The target was a MarR family DNA-binding transcriptional regulator from Actinomycetes.

Target sequence: MLDDRPFHAMRLVLREHGIRWQRALPDLTKPQYAVLAALAEATELEQNLLVEAAASTKATLADLLARLEAQGVVERRTEPRDRRRRFVSLTDKGREIYAAARPRADAVSETFLRELEPDDRRELTRLLSLMVDSRGR

Starting nanobody, numbered sequentially along the chain: QVQLQESGGGLVQPGGSLRLSCAASGTISDNNGMGWYRQAPGKERELVASILSWGVKIYAESVEGRFTISRDNVKNTLYLQMNSLKPEDTAMYYCRDAETDSWGQGTQVTVSS

In silico complex, binder last:
Amino acid sequence: MLDDRPFHAMRLVLREHGIRWQRALPDLTKPQYAVLAALAEATELEQNLLVEAAASTKATLADLLARLEAQGVVERRTEPRDRRRRFVSLTDKGREIYAAARPRADAVSETFLRELEPDDRRELTRLLSLMVDSRGR
Amino acid sequence: QVQLQESGGGLVQPGGSLRLSCAASGTISDNNGMGWYRQAPGKERELVASILSWGVKIYAESVEGRFTISRDNVKNTLYLQMNSLKPEDTAMYYCRDAETDSWGQGTQVTVSS
Repeated sequence: MLDDRPFHAMRLVLREHGIRWQRALPDLTKPQYAVLAALAEATELEQNLLVEAAASTKATLADLLARLEAQGVVERRTEPRDRRRRFVSLTDKGREIYAAARPRADAVSETFLRELEPDDRRELTRLLSLMVDSRGR
Repeated sequence: QVQLQESGGGLVQPGGSLRLSCAASGTISDNNGMGWYRQAPGKERELVASILSWGVKIYAESVEGRFTISRDNVKNTLYLQMNSLKPEDTAMYYCRDAETDSWGQGTQVTVSS
């Protein structure tokens, strides 16, 4: 029971975050947004790198990317010398969707973060990053 | 406007290590994504490693496990620790700020016996 207290609190925060997300961005799931944001920052990424960005599995990511590609939001190319290596980038439509979504996504996050002092926001991010980074050890 | 200055490149033997630094000046957000790219002669520029604006680190498959990206927000400096260097890592390495799409001038890394 006590060893789950932080994770229960995280679950409650994420549940409320999801409700507000759905109101603000009904047509874009959080994993889809994470993919768009990663591609906007890095321009083109090998598909395997997006698994970490979307906090997803390879199978779930493949389904997500197929939907985004069908909607004209992303495009994919295969490495000519190794067909298992696929690269993903945003289309012009994808960049427009990301640009419109970003302020709405930021506003959802700010609803929760404005209750924290600036130093506490930074410390929260640091602590969560430590937990994420320790998985790769 | 963001100014980026890379340093730490040089000549190193295969298996060696280097640490690249990218000092950023101007107004820098703690949240902007930053990354390292490289370009070898006759090849296209490619991503090496990036810290996304939400803190997630990504690495090109060719460097995974050998390179480590990090940043120091107090010093406004991005780092790339490069271990187990190989001749194919030879390239000009560039630092990029994703928010402003700003690039440094680059620092040469040469891995040769």

All structures and outcomes here were computed, and none was confirmed by experiment.

## Step 1: Trp54 and Tyr59

Changing the binder's tryptophan 54 to phenylalanine and tyrosine 59 to valine, both in CDR2, increased predicted affinity. Trp54 had rested on the target's helical Ala37 and Ala38, whereas Phe54 lay against Ala34, Ala37 and Ala53. Position 59 only grazed target Leu49 before and after, but neighboring Ile58 gained contact with that leucine. A smaller, nonpolar ring may suit a surface of alanine methyl groups, although neither substitution was tested alone. Both entered the baseline, the design on which the next step was built.

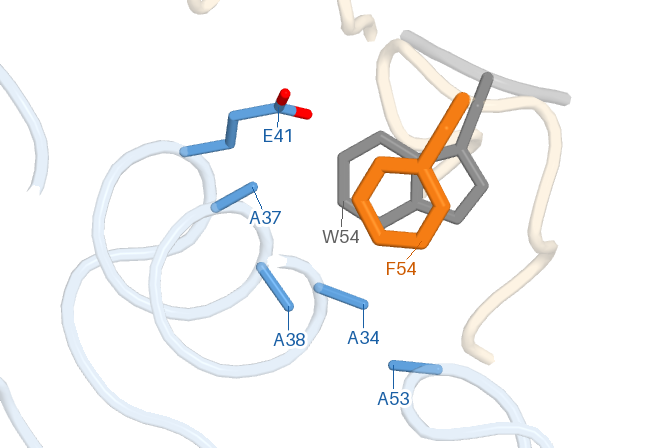
Tryptophan 54 (gray) to phenylalanine (orange) is shown with target Ala34, Ala37, Ala38, Glu41 and Ala53 (blue). Only one of the repeated predictions is pictured each time, with dashes for its possible hydrogen bonds; the text goes by what most predictions agree on, which may be fewer bonds.

## Step 2: Leu52

Predicted affinity fell sharply on changing leucine 52 to valine in CDR2. Leu52 had nestled against target Ala38 and Glu41, and the variant could not be placed reliably on the target. Valine is also hydrophobic, but it is shorter and branches closer to the backbone, so it probably lacked the reach or shape needed here. The baseline kept Leu52.

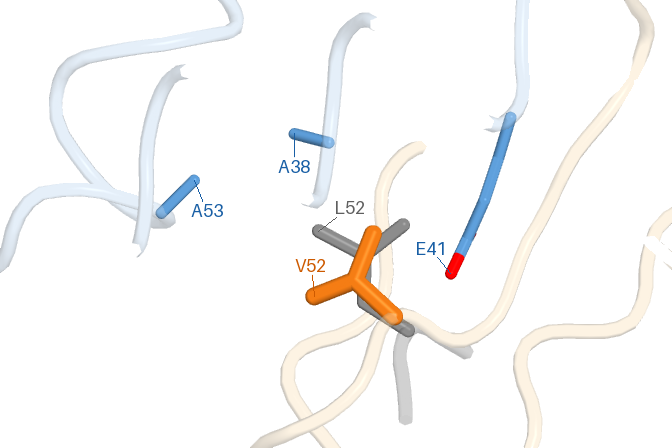
Leucine 52 to valine is shown beside target Ala38, Glu41 and Ala53.

## Step 3: Leu52 and Val56

Leucine 52 to asparagine with valine 56 to leucine was computed to be strongly unfavorable. In the baseline, Leu52 touched target Ala38 and Glu41, while Val56, also in CDR2, touched target Glu52 and Ala53. The variant had no dependable binding mode and was discarded. A polar amide may be a poor replacement for nonpolar packing at position 52, though the larger residue at 56 could also have contributed.

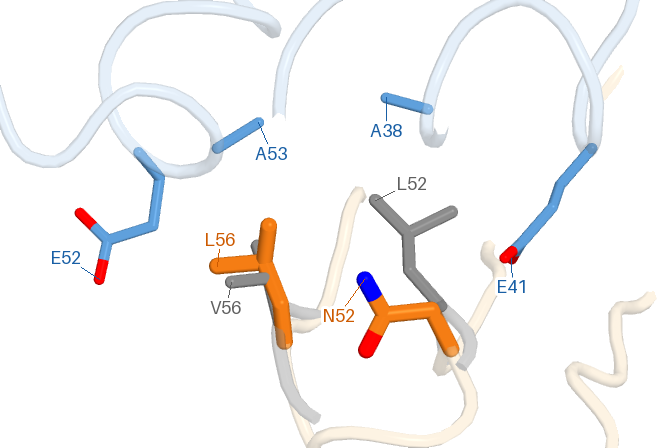
Leucine 52 to asparagine and valine 56 to leucine are overlaid on the baseline pose near target Ala38, Glu41, Glu52 and Ala53.

## Step 4: Asp30 and Leu52

Aspartate 30 to asparagine in CDR1, paired with leucine 52 to serine, was expected to reduce affinity greatly. Asp30 had formed a salt bridge with target Arg122, which neutral asparagine cannot do. Small, polar serine was likewise unlikely to reproduce leucine's fit against target Ala38 and Glu41. The modelled complex was uncertain, and either loss might have been responsible. The baseline stood.

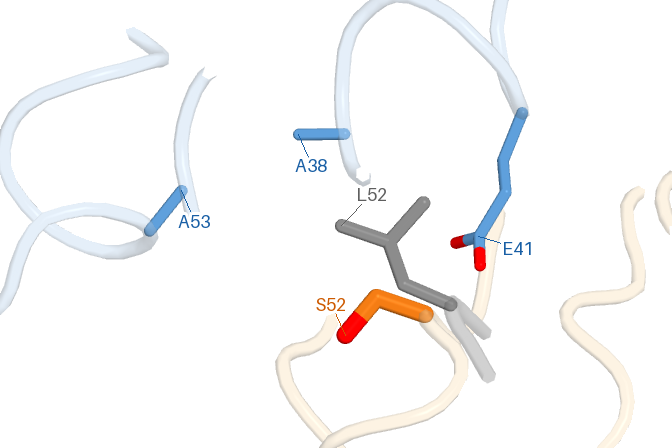
Leucine 52 to serine appears with target Ala38, Glu41 and Ala53.

## Step 5: Ser53 and Val59

With serine 53 to alanine and valine 59 to threonine, both in CDR2, predicted affinity decreased. Ser53 had hydrogen-bonded to target Glu41 through both backbone and side chain. Ala53 kept the backbone bond and leaned on target Ala37, while Thr59 made no lasting contact.

The binder also shifted. Its Leu52 traded target Ala38 for Leu45, Phe54 reached target Tyr33, and Val56 and Ile58 lost target Glu52 and Leu49, respectively. The missing serine hydroxyl was a plausible cause, though not an isolated one. Neither substitution was kept.

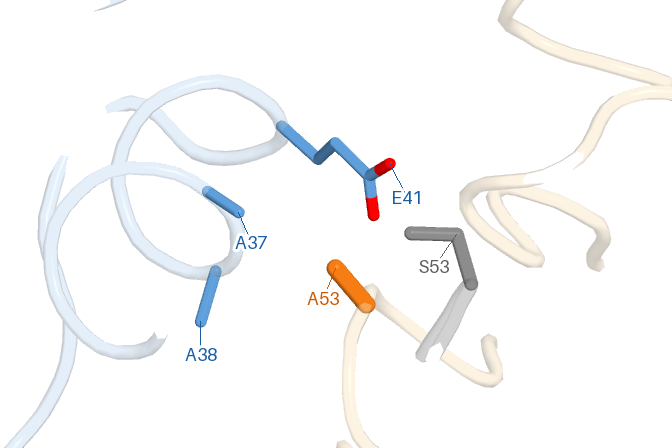
Serine 53 to alanine is drawn with target Ala37, Ala38 and Glu41.

## Step 6: Gly33

Glycine 33 to aspartate, in CDR1, caused a steep fall in predicted affinity. Gly33 had just brushed target Glu41, and no trustworthy complex emerged for the variant. Aspartate added both bulk and negative charge near that glutamate, so crowding or repulsion could explain the result. Glycine stayed.

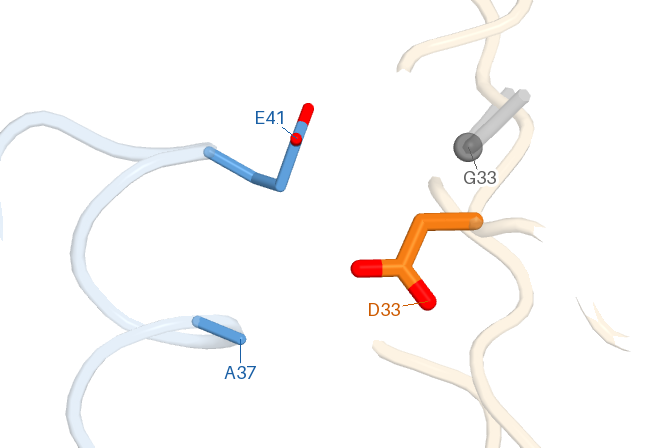
Glycine 33 to aspartate is shown near target Ala37 and Glu41.

## Step 7: Glu99

In CDR3, glutamate 99 to tyrosine was computed to be highly unfavorable. Glu99 had made a salt bridge with target Arg102, and after the substitution the binder's placement became uncertain. An uncharged ring cannot supply that ion pair, and its bulk may also have been hard to accommodate. The baseline was unchanged.

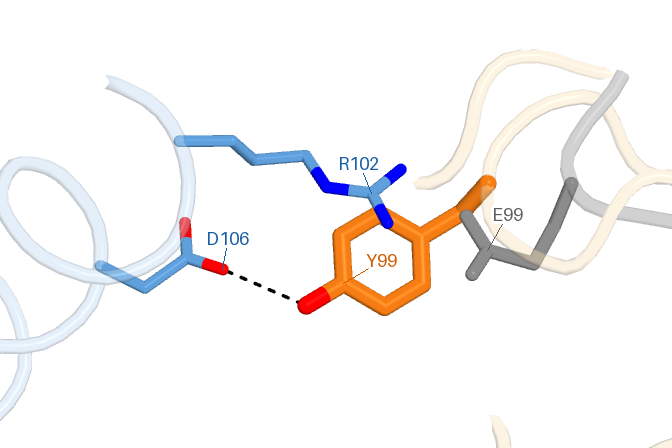
Glutamate 99 to tyrosine appears beside target Arg102 and Asp106.

## Step 8: Leu52 and Val59

Predicted affinity decreased greatly with leucine 52 to arginine and valine 59 to methionine. Leu52 had sat against target Ala38 and Glu41, while Val59 scarcely reached target Leu49. Arginine might in principle pair with Glu41, but the prediction offered no reliable arrangement. A long, charged side chain may have fitted poorly in leucine's place, although methionine's share remained unknown. Both substitutions were dropped.

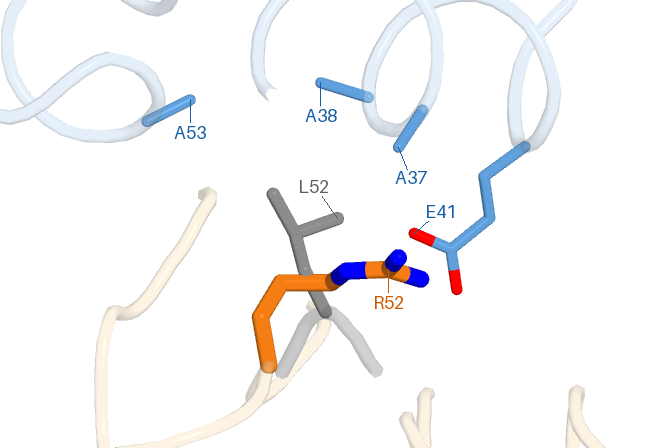
Leucine 52 to arginine is shown among target Ala37, Ala38, Glu41 and Ala53.

## Step 9: Ile58

Isoleucine 58 to leucine, in CDR2, was expected to enhance affinity. Ile58 had contacted target Leu49, whereas Leu58 settled against Leu45 in a target loop. The binder's Phe54 meanwhile lost contact with target Ala53. Because the two isomers differ only in branching, the gain probably came from a better shape match to the target's leucines. Leu58 joined the baseline.

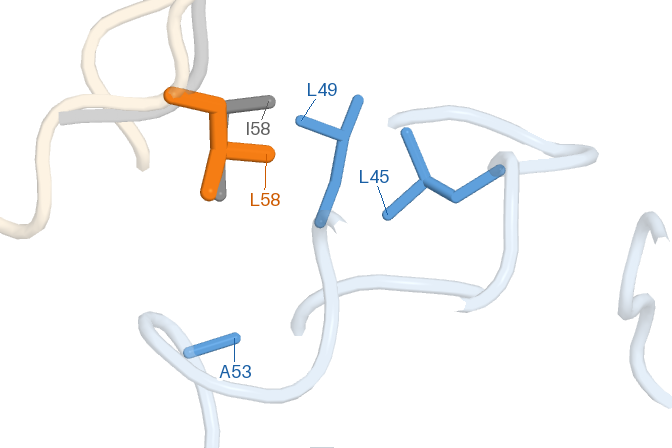
Isoleucine 58 to leucine is drawn with target Leu45, Leu49 and Ala53.

## Step 10: Ser53 and Val59

Combining serine 53 to glycine with valine 59 to tyrosine made predicted affinity fall markedly, and no credible pose remained. Glycine lacks the hydroxyl that had bonded to target Glu41 and could have loosened the loop. Tyrosine restored the starting residue at a position that only skimmed target Leu49. Their effects could not be separated, and neither was carried forward.

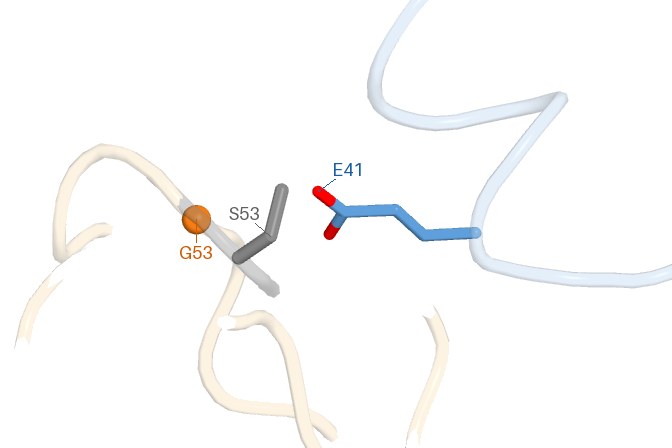
Serine 53 to glycine is shown next to target Glu41.

## Step 11: Ser53

On its own, serine 53 to arginine was computed to be strongly unfavorable. Arg53 retained the backbone hydrogen bond to target Glu41 but lost the side-chain one. It formed a salt bridge with target Asp106 while coming close to the like charge of target Arg102, and the binder's Phe54 exchanged target Ala34 for Tyr33. The new ion pair apparently did not repay these disturbances, and Ser53 remained.

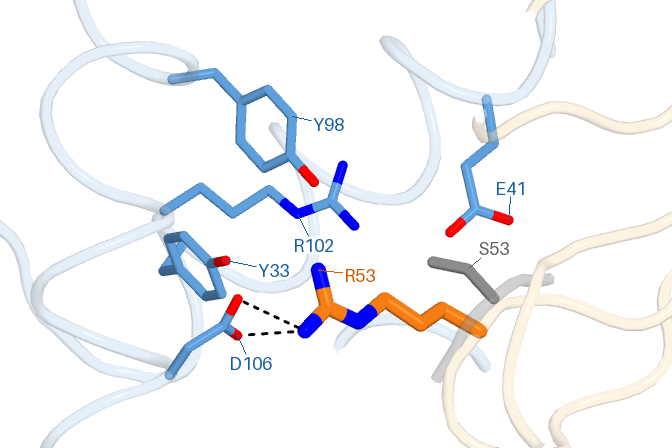
Serine 53 to arginine appears with target Tyr33, Glu41, Tyr98, Arg102 and Asp106.

## Step 12: Ser53

Serine 53 to glutamine was expected to reduce affinity substantially. Serine's close bonding to target Glu41 gave way to a complex too uncertain to interpret. Glutamine can also donate hydrogen bonds, so the result suggested that this site needed a donor held close to the backbone. The substitution was set aside.

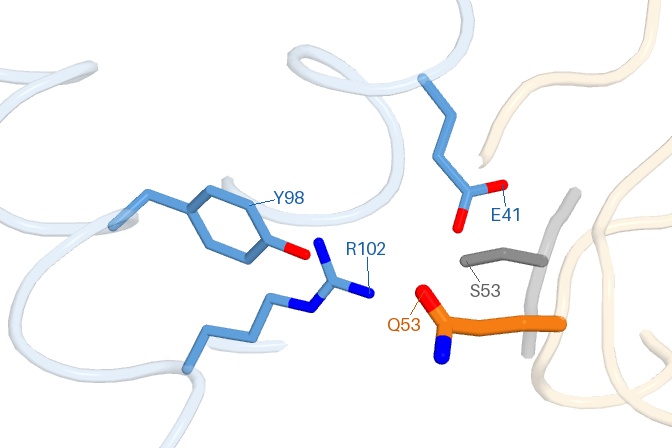
Serine 53 to glutamine is drawn near target Glu41, Tyr98 and Arg102.

## Step 13: Val56 and Ala98

Predicted affinity rose with valine 56 to proline in CDR2 and alanine 98 to phenylalanine in CDR3. Val56 had touched target Glu52, whereas Pro56 met Ala53. Phe98 kept alanine's contact with target Glu41 and extended it to Ala42.

Elsewhere, the binder's Gly33 gained a backbone hydrogen bond to target Glu41, its framework Glu46 formed a salt bridge with target Arg85, and its Lys57 recovered the starting design's bridge to target Asp133. Binder Arg96 lost its hydrogen bond to the Glu41 backbone. Proline may have stiffened the loop while phenylalanine covered more surface, but the credit belonged to the pair, which entered the baseline.

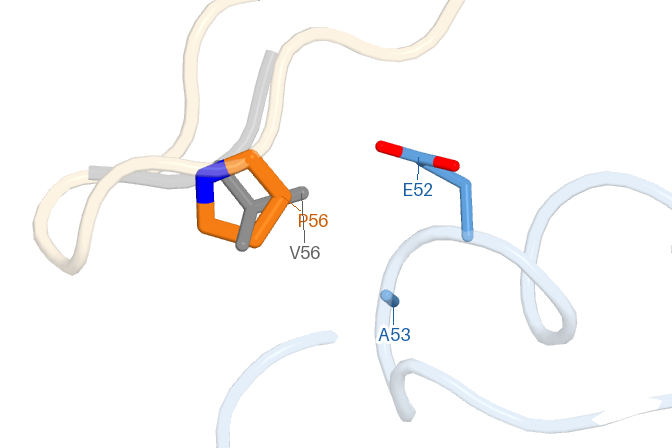
Valine 56 to proline is shown with target Glu52 and Ala53.

## Step 14: Phe54 and Pro56

Phenylalanine 54 to tyrosine, together with proline 56 to leucine, decreased predicted affinity sharply. Phe54 had lain firmly on target Ala34, Ala37 and Ala38, but Tyr54 made only glancing contact with Ala34, Ala38, Glu41 and Thr125. Leu56 reached target Glu52 as well as Ala53, and binder Lys57 pressed against target Asp133. The tyrosine hydroxyl may have suited the alanine patch poorly, or the loop may have needed proline's rigidity. The baseline was retained.

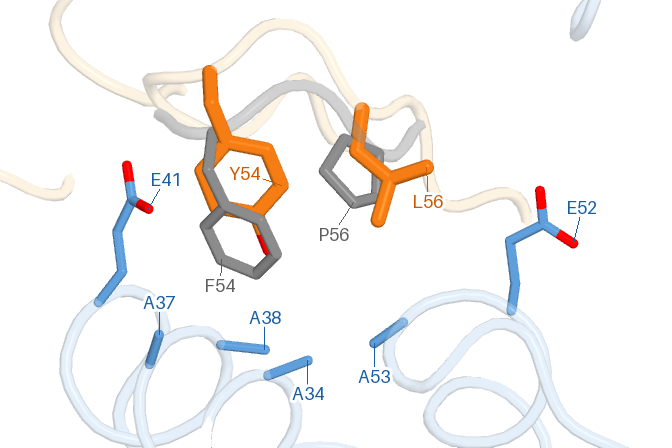
Phenylalanine 54 to tyrosine and proline 56 to leucine appear with target Ala34, Ala37, Ala38, Glu41, Glu52 and Ala53.

## Step 15: Leu58

Leucine 58 to valine was computed to be very unfavorable. In this baseline, Leu58 spanned target Leu45, Leu49, Glu52 and Ala53, while the variant had no well-defined position on the target. Valine was probably too short to bridge that patch, and it was not adopted.

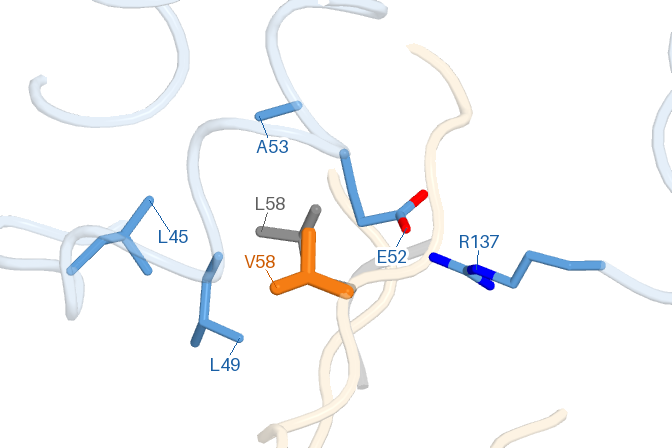
Leucine 58 to valine is shown with target Leu45, Leu49, Glu52, Ala53 and Arg137.

## What the predictions favored

The best design came from step 13, with predicted affinity far above the start. It carried tryptophan 54 to phenylalanine, valine 56 to proline, isoleucine 58 to leucine, tyrosine 59 to valine and alanine 98 to phenylalanine, and its interface was modelled with confidence.

Final sequence: QVQLQESGGGLVQPGGSLRLSCAASGTISDNNGMGWYRQAPGKERELVASILSFGPKLVAESVEGRFTISRDNVKNTLYLQMNSLKPEDTAMYYCRDFETDSWGQGTQVTVSS

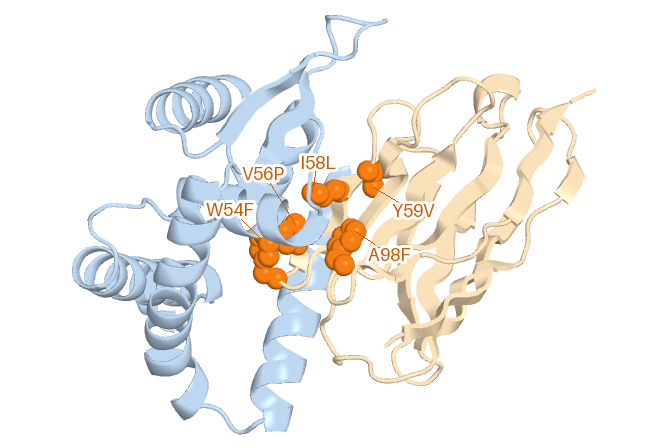
The whole final complex shows the target in pale blue, the binder in pale orange and the side chains that differ from the start as orange spheres.

The predictions favored a binder that closely surrounded target Glu41, with a short hydroxyl side chain at position 53, a backbone hydrogen bond from Gly33, and nonpolar packing from Leu52 and Phe98. They also favored well-fitted hydrophobic groups along CDR2: Phe54 on the target's helical alanines, Pro56 on target Ala53 and Leu58 across target Leu45 and Leu49. Among the gains, only Leu58 was tested alone.

Polar contacts completed the modelled interface. Binder Lys57 and Glu46 paired with target Asp133 and Arg85, binder Glu61 hydrogen-bonded to target Asn48, and binder Arg96 bonded to target Thr43 and the Ala42 backbone.

Single substitutions argued against shortening Leu52 or Leu58, lengthening Ser53, putting an acid at position 33 or replacing Glu99 with tyrosine, although Glu99 was not among the final contacts. Paired substitutions argued less directly against polar or charged residues at 52, removing the hydroxyl at 53 and adding one at 54.